The target is a cupin domain-containing protein from Flavobacteriaceae.

Target sequence: MNKNSITDIPIKGLNVTKIFTTDSTETLLISLEKGETFPTHTSPKTTLLVVLEGKIDFHIENKIVTLAKHQCYSFEKNIEHYVTAHKNSRFLIIR

Starting nanobody, numbered sequentially rather than by an antibody scheme: QVQLVESGGGLVQAGGSLRLSCAASRSVYIIFFMGWYRQAPGKQRELVADINSIGITNYADSVKGRFTIARDNAKNTAYLQMNSLKPEDTAVYYCNALALGDSLEDLWGQGTQVTVSS

Predicted starting complex, target first:
């Protein structure tokens, strides 16, 4: 993604946008509408999640981590997780 | 597990056309975007074109009006129609996709050579 505002990407359904990438890292923007689910998956890399807007439940290893604006959570590669949104949310996946 | 299968490269005269294809090797839950980057010798890899799951396209300025990207979501396949080719379009073209299967993966194809002779 060149010079753009993150808020130019609408929060409708589930959308994933690659906003920065190098040989060794990538930053993804997740837009997740209230009541929607990012279905169960893994990350191929250890990941930092950063909530920019909204409130989500991060479901991992039989626990729920509730994250609101500006809260961060890191998790290891290859662990199944899914995300539900309490309200329209934007969060970064850095890995 | 999921791989991108590319085809359509080759040698062509300036002013000619080529069509590149890129298909995901198996079904995935969703492909958020598909597109092409290209890299000429001694240069950095640059975005050529991409298209998201609802058909919104993005093009590099150098290819606007000459290249058209399209996708067939049912086949998880993208196509790059390259018209009015110029010698400066010579590069290795790499398909790229962000796909959700068992994992959320940033996928890259093996690359295909496009050579435009004058």
């Amino acid at each position: 993604m060149n010079k753009n505002s993150i808020t130019d990407i609408p929060i409708k359904g589930l959308n994933v946008t690659k906003i920065f990438t190098t040989d060794s890292t990538e930053t993804l923007l997740i837009s997740l509408e209230k009541g929607e689910t990012f279905p169960t998956h893994t990350s191929p890399k250890t990941t930092l999640l950063v909530v920019l807007e909204g409130k989500i439940d991060f479901h991992i290893e039989n626990k729920i981590v509730t994250l609101a604006k500006h809260q961060c959570y890191s998790f290891e590669k290859n662990i199944e997780h899914y995300v539900t949104a309490h309200k329209n949310s934007r969060f970064l996946i850095i890995r | 597990q999921v791989q991108l299968v590319e085809s359509g490269g080759g040698l062509v005269q300036a002013g000619g056309s080529l069509r590149l294809s890129c298909a995901a090797s198996r079904s995935v839950y969703i492909i958020f975007f598909m597109g092409w980057y290209r890299q000429a010798p001694g240069k950095q890899r640059e975005l050529v074109a991409d298209i998201n799951s609802i058909g919104i396209t993005n093009y590099a300025d150098s290819v606007k009006g000459r290249f058209t990207i399209a996708r067939d979501n049912a086949k998880n396949t993208a196509y790059l129609q390259m018209n009015s080719l110029k010698p400066e379009d010579t590069a290795v073209y790499y398909c790229n996709a962000l796909a959700l299967g068992d994992s959320l993966e940033d996928l890259w194809g093996q690359g295909t050579q496009v050579t435009v002779s004058s």

Every structure and every change in binding described here comes from prediction, not measurement.

Problem: True or false: aspartate in place of the binder's Phe32, in CDR1, changes predicted binding very little.

Solution: False; predicted binding deteriorates sharply. Phe32 rests against the target's Leu14, Asn15 and Val16, whereas the aspartate candidate cannot be placed reliably on the target. A charge is probably unwelcome on this largely nonpolar stretch of strand. The starting nanobody remains the working design, which is replaced only when a candidate improves on it.

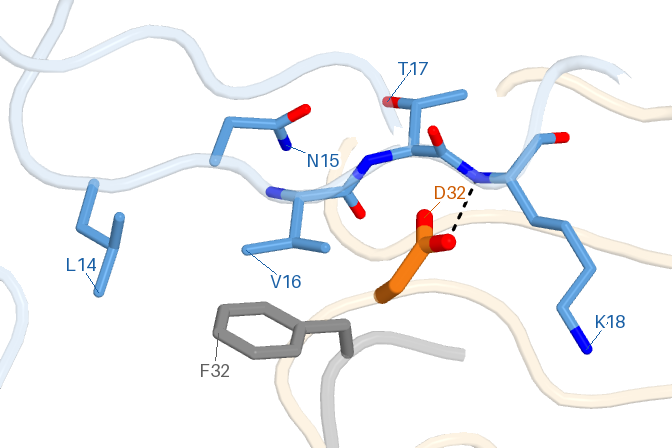
Aspartate (orange) in place of the binder's Phe32 (gray), with target residues Leu14 through Lys18 in blue. Dashes in these pictures mark polar contacts in a single prediction; the text goes by what most predictions agree on, which may be fewer bonds.

Problem: What is the predicted effect on binding of proline in place of the binder's Ser103, in CDR3?

Solution: Negative. Proline touches the target's Thr42 as serine does, and binder Leu104 gains contact with target His41, but the neighboring binder residue Asp102 loses its backbone hydrogen bonds to Thr42. The rigid proline ring may bend the loop away from the shape those bonds need.

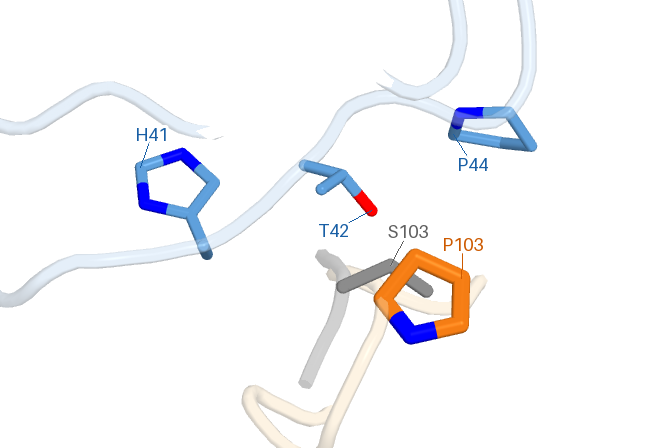
Proline in place of Ser103, with the target's His41, Thr42 and Pro44.

Problem: Evaluate glutamine in place of Leu100, in the nanobody's CDR3: better binder, worse binder, or equivalent?

Solution: A far worse binder, by prediction. Leu100 nestles against the target's Phe38, Pro39 and His41, and with glutamine no trustworthy binding arrangement emerges. These rings likely need a hydrophobic partner, a role that a polar amide fills poorly.

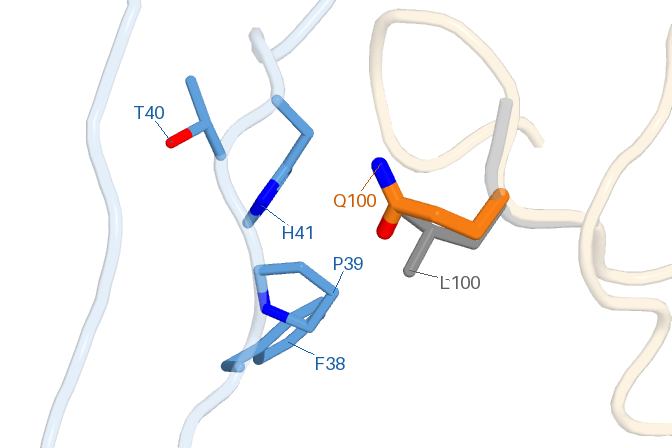
Glutamine in place of Leu100, overlaid on the working design's pose, with target residues Phe38 through His41.

Problem: Does tyrosine in place of the binder's Glu105, in CDR3, cost us anything in binding?

Solution: No cost; predicted binding holds. Glu105 only grazes the target's Arg95, and tyrosine finds no lasting partner, so this side chain seems to contribute little. Binder Ser103 picks up hydrogen bonds to target Thr42 without a clear benefit, and Glu105 stays.

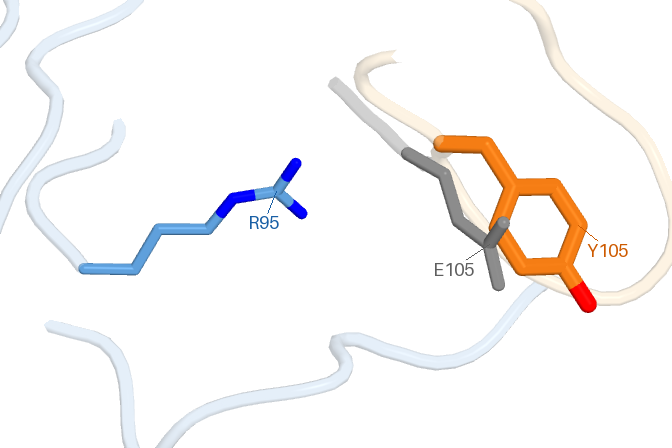
Tyrosine in place of Glu105, with the target's Arg95.

Problem: Is this binder improved by asparagine in place of its Ser53, in CDR2?

Solution: It appears so, and the predicted gain is large. Serine has no stable contact with the target, while asparagine hydrogen-bonds to the backbone of target Leu14 and lies against Asn15. Elsewhere, the binder's Tyr37, Ile54 and Ile56 gain contacts with the target's Thr21, Asn15 and Ile9, respectively. The slightly longer amide plausibly reaches a strand backbone that serine cannot, settling the surrounding loop. This candidate becomes the working design.

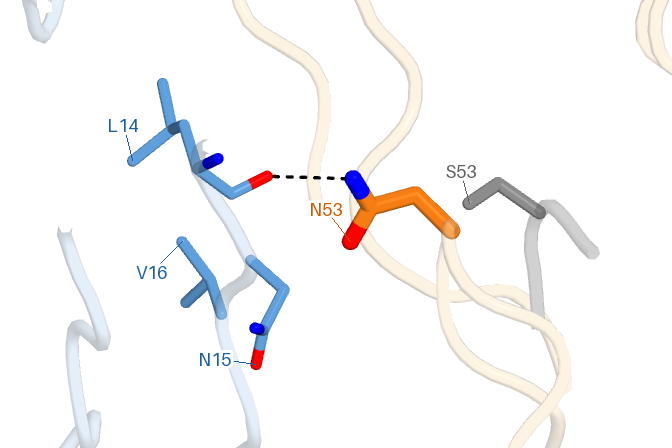
Asparagine in place of Ser53, with the target's Leu14, Asn15 and Val16.

Problem: Phenylalanine in place of the binder's Leu104, in CDR3: good idea or bad idea for binding?

Solution: Neither, really; modelled binding holds steady. Leucine lies against the target's Phe38 and Arg95. The larger ring spreads over Val16, Leu28, Ile30, Phe38 and His41, and its backbone keeps the hydrogen bonds to Thr42 and Arg95. Other contacts come and go, with binder Tyr37 and Ile56 leaving target Thr21 and Pro10, which may offset the broader packing. Leu104 stays.

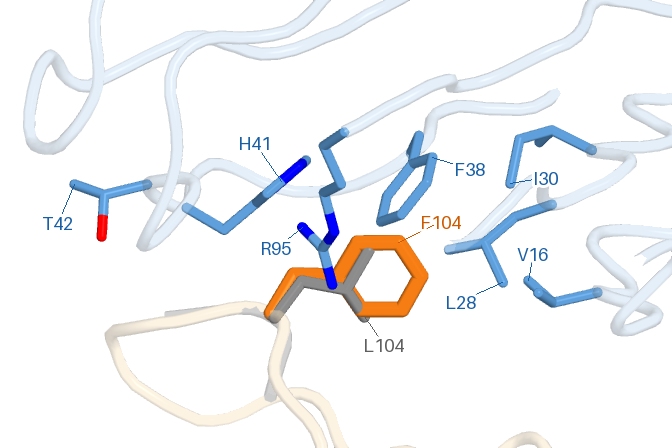
Phenylalanine in place of Leu104, with the target's Val16, Leu28, Ile30, Phe38, His41, Thr42 and Arg95.

Problem: True or false: compared with the working design, valine in place of the binder's Ile56, in CDR2, changes predicted binding very little.

Solution: True. Isoleucine leans on the target's Ile9 and Pro10, which the shorter valine only brushes, and binder Leu104 loses contact with target Phe38. Close packing at position 56 seems dispensable, but the substitution offers no gain and is not kept.

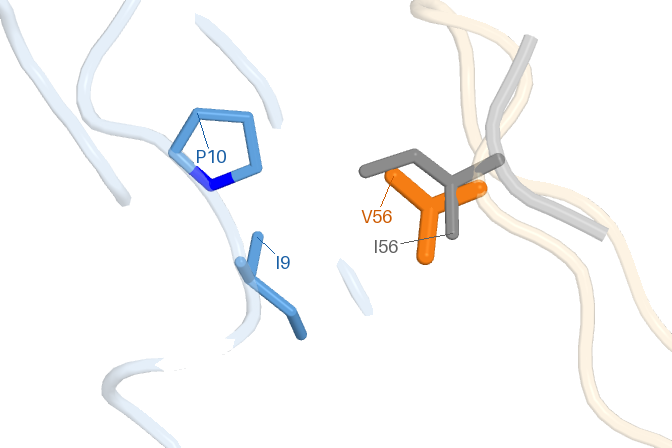
Valine in place of Ile56, with the target's Ile9 and Pro10.

Problem: What is the predicted effect on binding of tryptophan in place of the binder's Asn53?

Solution: Strongly negative. The hydrogen bond to the backbone of target Leu14 disappears, and tryptophan merely skims Leu14 and Asn15. The binder's Phe32, Tyr37 and Ile54 also lose contacts. The bulky indole probably cannot fit where the small amide meets the strand.

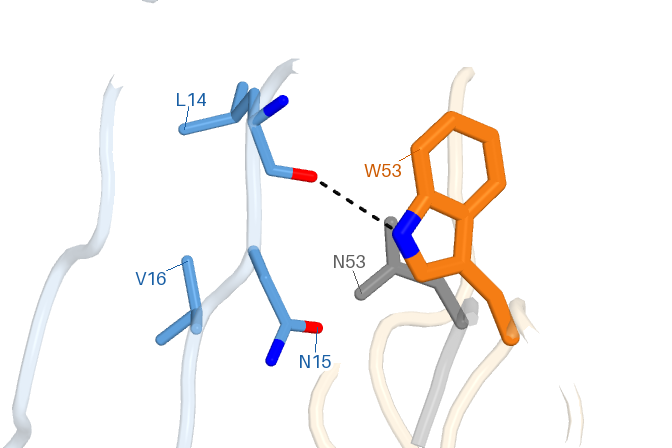
Tryptophan in place of Asn53, with the target's Leu14, Asn15 and Val16.

Problem: Evaluate leucine in place of the nanobody's Phe32: better binder, worse binder, or equivalent?

Solution: A better binder, as modelled. Phenylalanine touches the target's Leu14, Val16 and Phe38 in the working design, and leucine keeps only Val16 and Phe38. Binder Leu98 shifts from target Val16 to Lys18, and binder Leu104 leaves Phe38. The contacts alone do not explain the gain, though a smaller side chain that is still hydrophobic may fit more comfortably. Leu32 joins Asn53 in the working design.

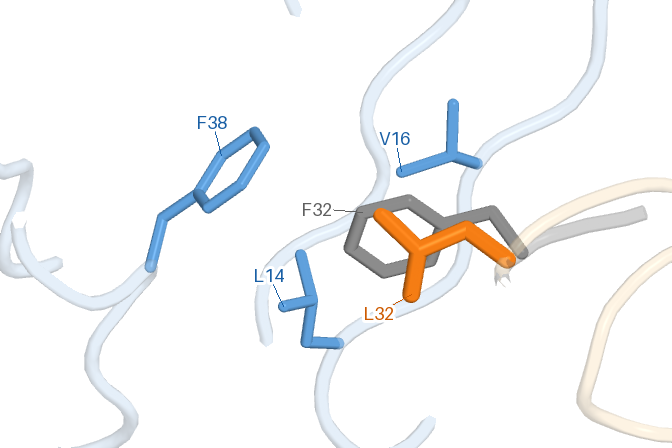
Leucine in place of Phe32, with the target's Leu14, Val16 and Phe38.

Problem: Does glutamate in place of the binder's Asp50, in CDR2, cost us anything in binding?

Solution: Yes, predicted binding weakens. Aspartate sits just within reach of the target's Lys18, while glutamate makes no persistent contact. Despite some new packing elsewhere, binder Asn52 loses its hydrogen bond to target Thr17, and binder Asn53 loses one it now makes to the backbone of target Val16. Since the charge is unchanged, the extra length likely disturbs these neighbors.

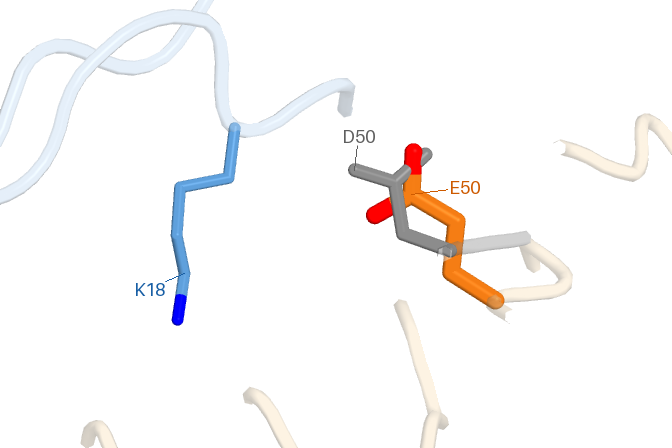
Glutamate in place of Asp50, with the target's Lys18.

Problem: Is this binder improved by methionine in place of its Ser103?

Solution: It appears not; predicted binding is about the same. In the working design, serine hydrogen-bonds to the target's Thr42. Methionine trades that bonding for nonpolar contact with target Pro44, apparently an even exchange, so Ser103 stays.

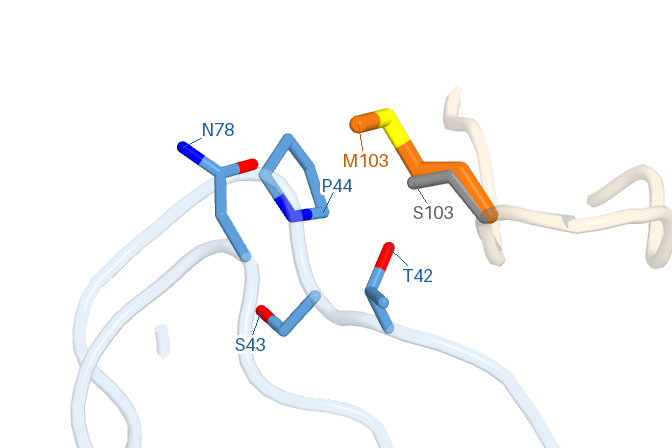
Methionine in place of Ser103, with the target's Thr42, Ser43, Pro44 and Asn78.

Problem: Threonine in place of the binder's Ser103: good idea or bad idea for binding?

Solution: Neither; computed affinity holds steady. Threonine keeps a hydroxyl and a hydrogen bond to the target's Thr42, gives up the bond to that residue's backbone, and touches Pro44. Position 103 seems tolerant of side chains that, unlike proline, leave the backbone unlocked.

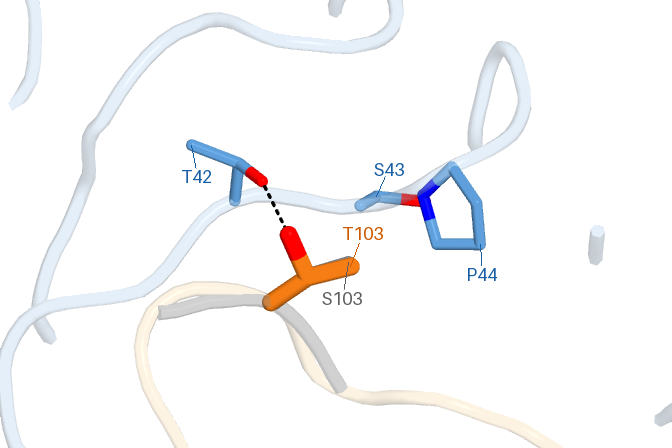
Threonine in place of Ser103, with the target's Thr42, Ser43 and Pro44.

Problem: True or false: arginine in place of the binder's Asp102, in CDR3, changes predicted binding very little.

Solution: True. Arginine preserves the backbone-to-backbone hydrogen bond with the target's Thr42, although a further backbone bond to that residue is lost. Reversing the charge probably matters little because this position engages the target through its main chain.

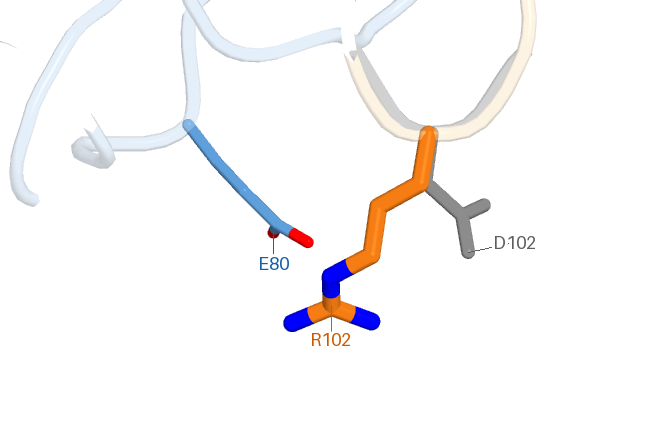
Arginine in place of Asp102, with the target's Glu80.

Problem: What is the predicted effect on binding of tyrosine in place of the binder's Asn52, in CDR2?

Solution: Negative, by a wide margin. Asparagine hydrogen-bonds to the target's Thr17, whereas tyrosine presses against Val16 and Thr17 without that bond. The binder's Leu32, Phe33 and Tyr37 lose contact with the target's Phe38, Thr17 and Thr21, respectively. The ring may both remove a well-placed polar link and wedge the surfaces apart.

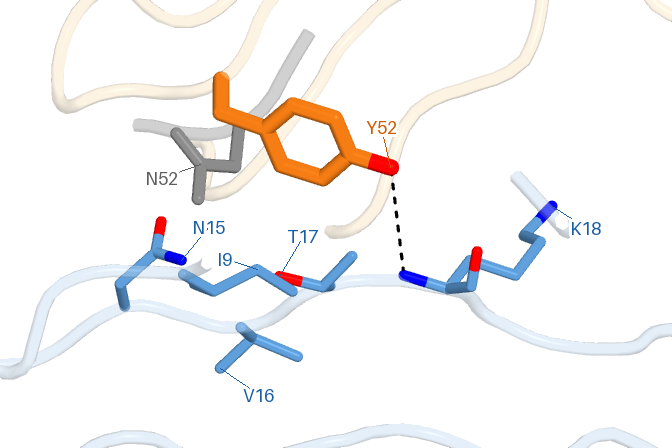
Tyrosine in place of Asn52, with the target's Ile9 and Asn15 through Lys18.

Problem: Evaluate arginine in place of the nanobody's Asn53: better binder, worse binder, or equivalent?

Solution: A much worse binder is predicted. Asparagine bonds to the backbone of target Leu14 and Val16 and rests on Asn15, while arginine finds no steady hold. Binder Asn52 also loses its bond to target Thr17, and binder Ile54 and Ile56 lose packing. As with tryptophan, a large side chain here seems to unseat neighboring parts of CDR2.

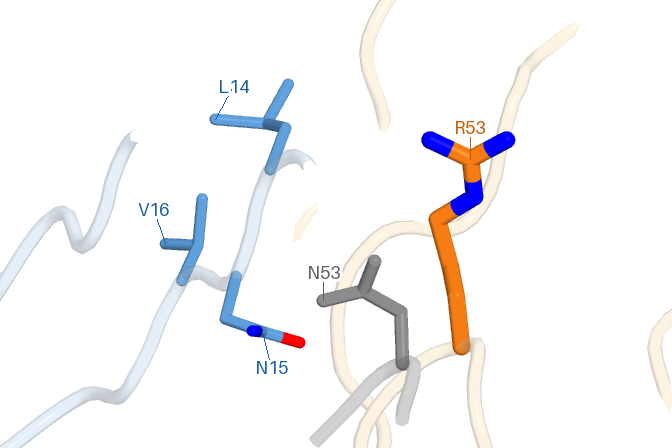
Arginine in place of Asn53, with the target's Leu14, Asn15 and Val16.

Problem: Does serine in place of the binder's Leu104 cost us anything in binding?

Solution: Yes, a great deal of predicted binding is lost. Serine retains the backbone hydrogen bonds to the target's Thr42 and Arg95 and even adds side-chain bonds to both. However, leucine's packing against Arg95 disappears, as does a backbone bond from binder Asp102 to Thr42. Given that phenylalanine is tolerated, the position likely needs hydrophobic bulk that extra hydrogen bonds cannot replace.

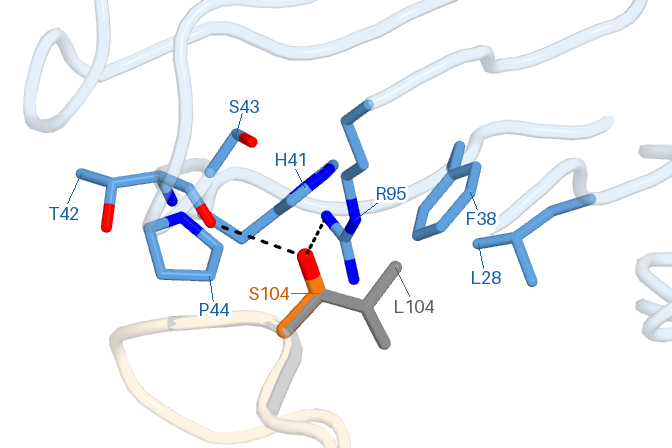
Serine in place of Leu104, with the target's Leu28, Phe38, His41 through Pro44, and Arg95.

Problem: Is this binder improved by glutamate in place of its Asp102?

Solution: It appears not; modelled binding hardly moves. Glutamate makes the same backbone hydrogen bonds to the target's Thr42 as aspartate, again suggesting that the side chain is secondary here. Asp102 stays.

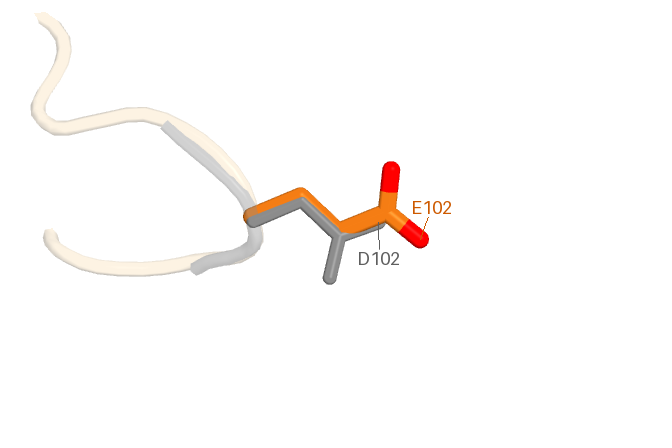
Glutamate in place of Asp102, with no target residue near enough to be drawn.

Problem: Valine in place of the binder's Phe33, in CDR1: good idea or bad idea for binding?

Solution: Good idea; predicted affinity rises. Phenylalanine lies on the target's Thr17 and Lys18, and valine on Val16 and Lys18. Binder Asn52 takes over from Asn53 in bonding to the backbone of target Val16, and binder Leu104 gains contact with target His41, while binder Leu32 and Tyr37 leave target Phe38 and Thr21. With such mixed changes the cause is uncertain, but compact valine may let the binder sit better against the strand. The substitution is carried forward.

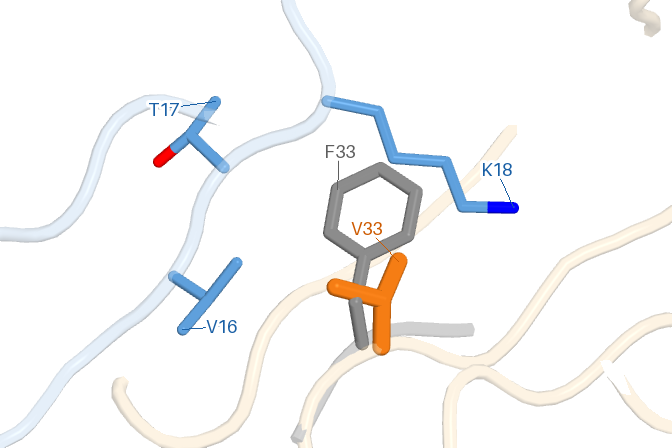
Valine in place of Phe33, with the target's Val16, Thr17 and Lys18.

The best design overall has leucine in place of Phe32, valine in place of Phe33 and asparagine in place of Ser53. It is predicted to bind far better than the starting nanobody, with a confidently modelled interface.

Final sequence: QVQLVESGGGLVQAGGSLRLSCAASRSVYIILVMGWYRQAPGKQRELVADINNIGITNYADSVKGRFTIARDNAKNTAYLQMNSLKPEDTAVYYCNALALGDSLEDLWGQGTQVTVSS

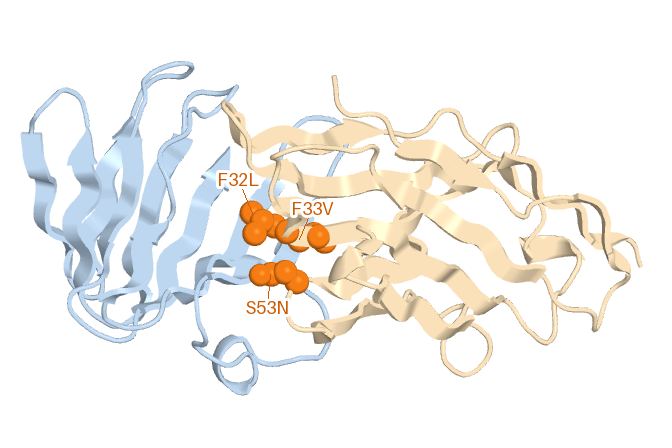
The whole final complex, with the target pale blue, the binder pale orange and the side chains that differ from the start as orange spheres.

Along the target's strand from Leu14 to Lys18, the predictions favor modestly sized side chains: aliphatic ones at binder positions 32 and 33 to cover Val16 and Lys18, and asparagines at 52 and 53 to hydrogen-bond with Thr17 and the strand backbone. Binder Asn96 and Asp106 also engage target Lys18, and binder Arg45 pairs with target Asp23, though no candidate tests these contacts.

In CDR3, the predictions favor leucine at 100 against the target's Phe38, Pro39 and His41, leucine or phenylalanine at 104, and a backbone at 102 and 104 that can pair with target Thr42. Binder positions 56, 102, 103 and 105 allow some variety. The choices they disfavor are charged or polar replacements at 32, 100 and 104, large side chains at 52 and 53, a longer acid at 50, and proline at 103.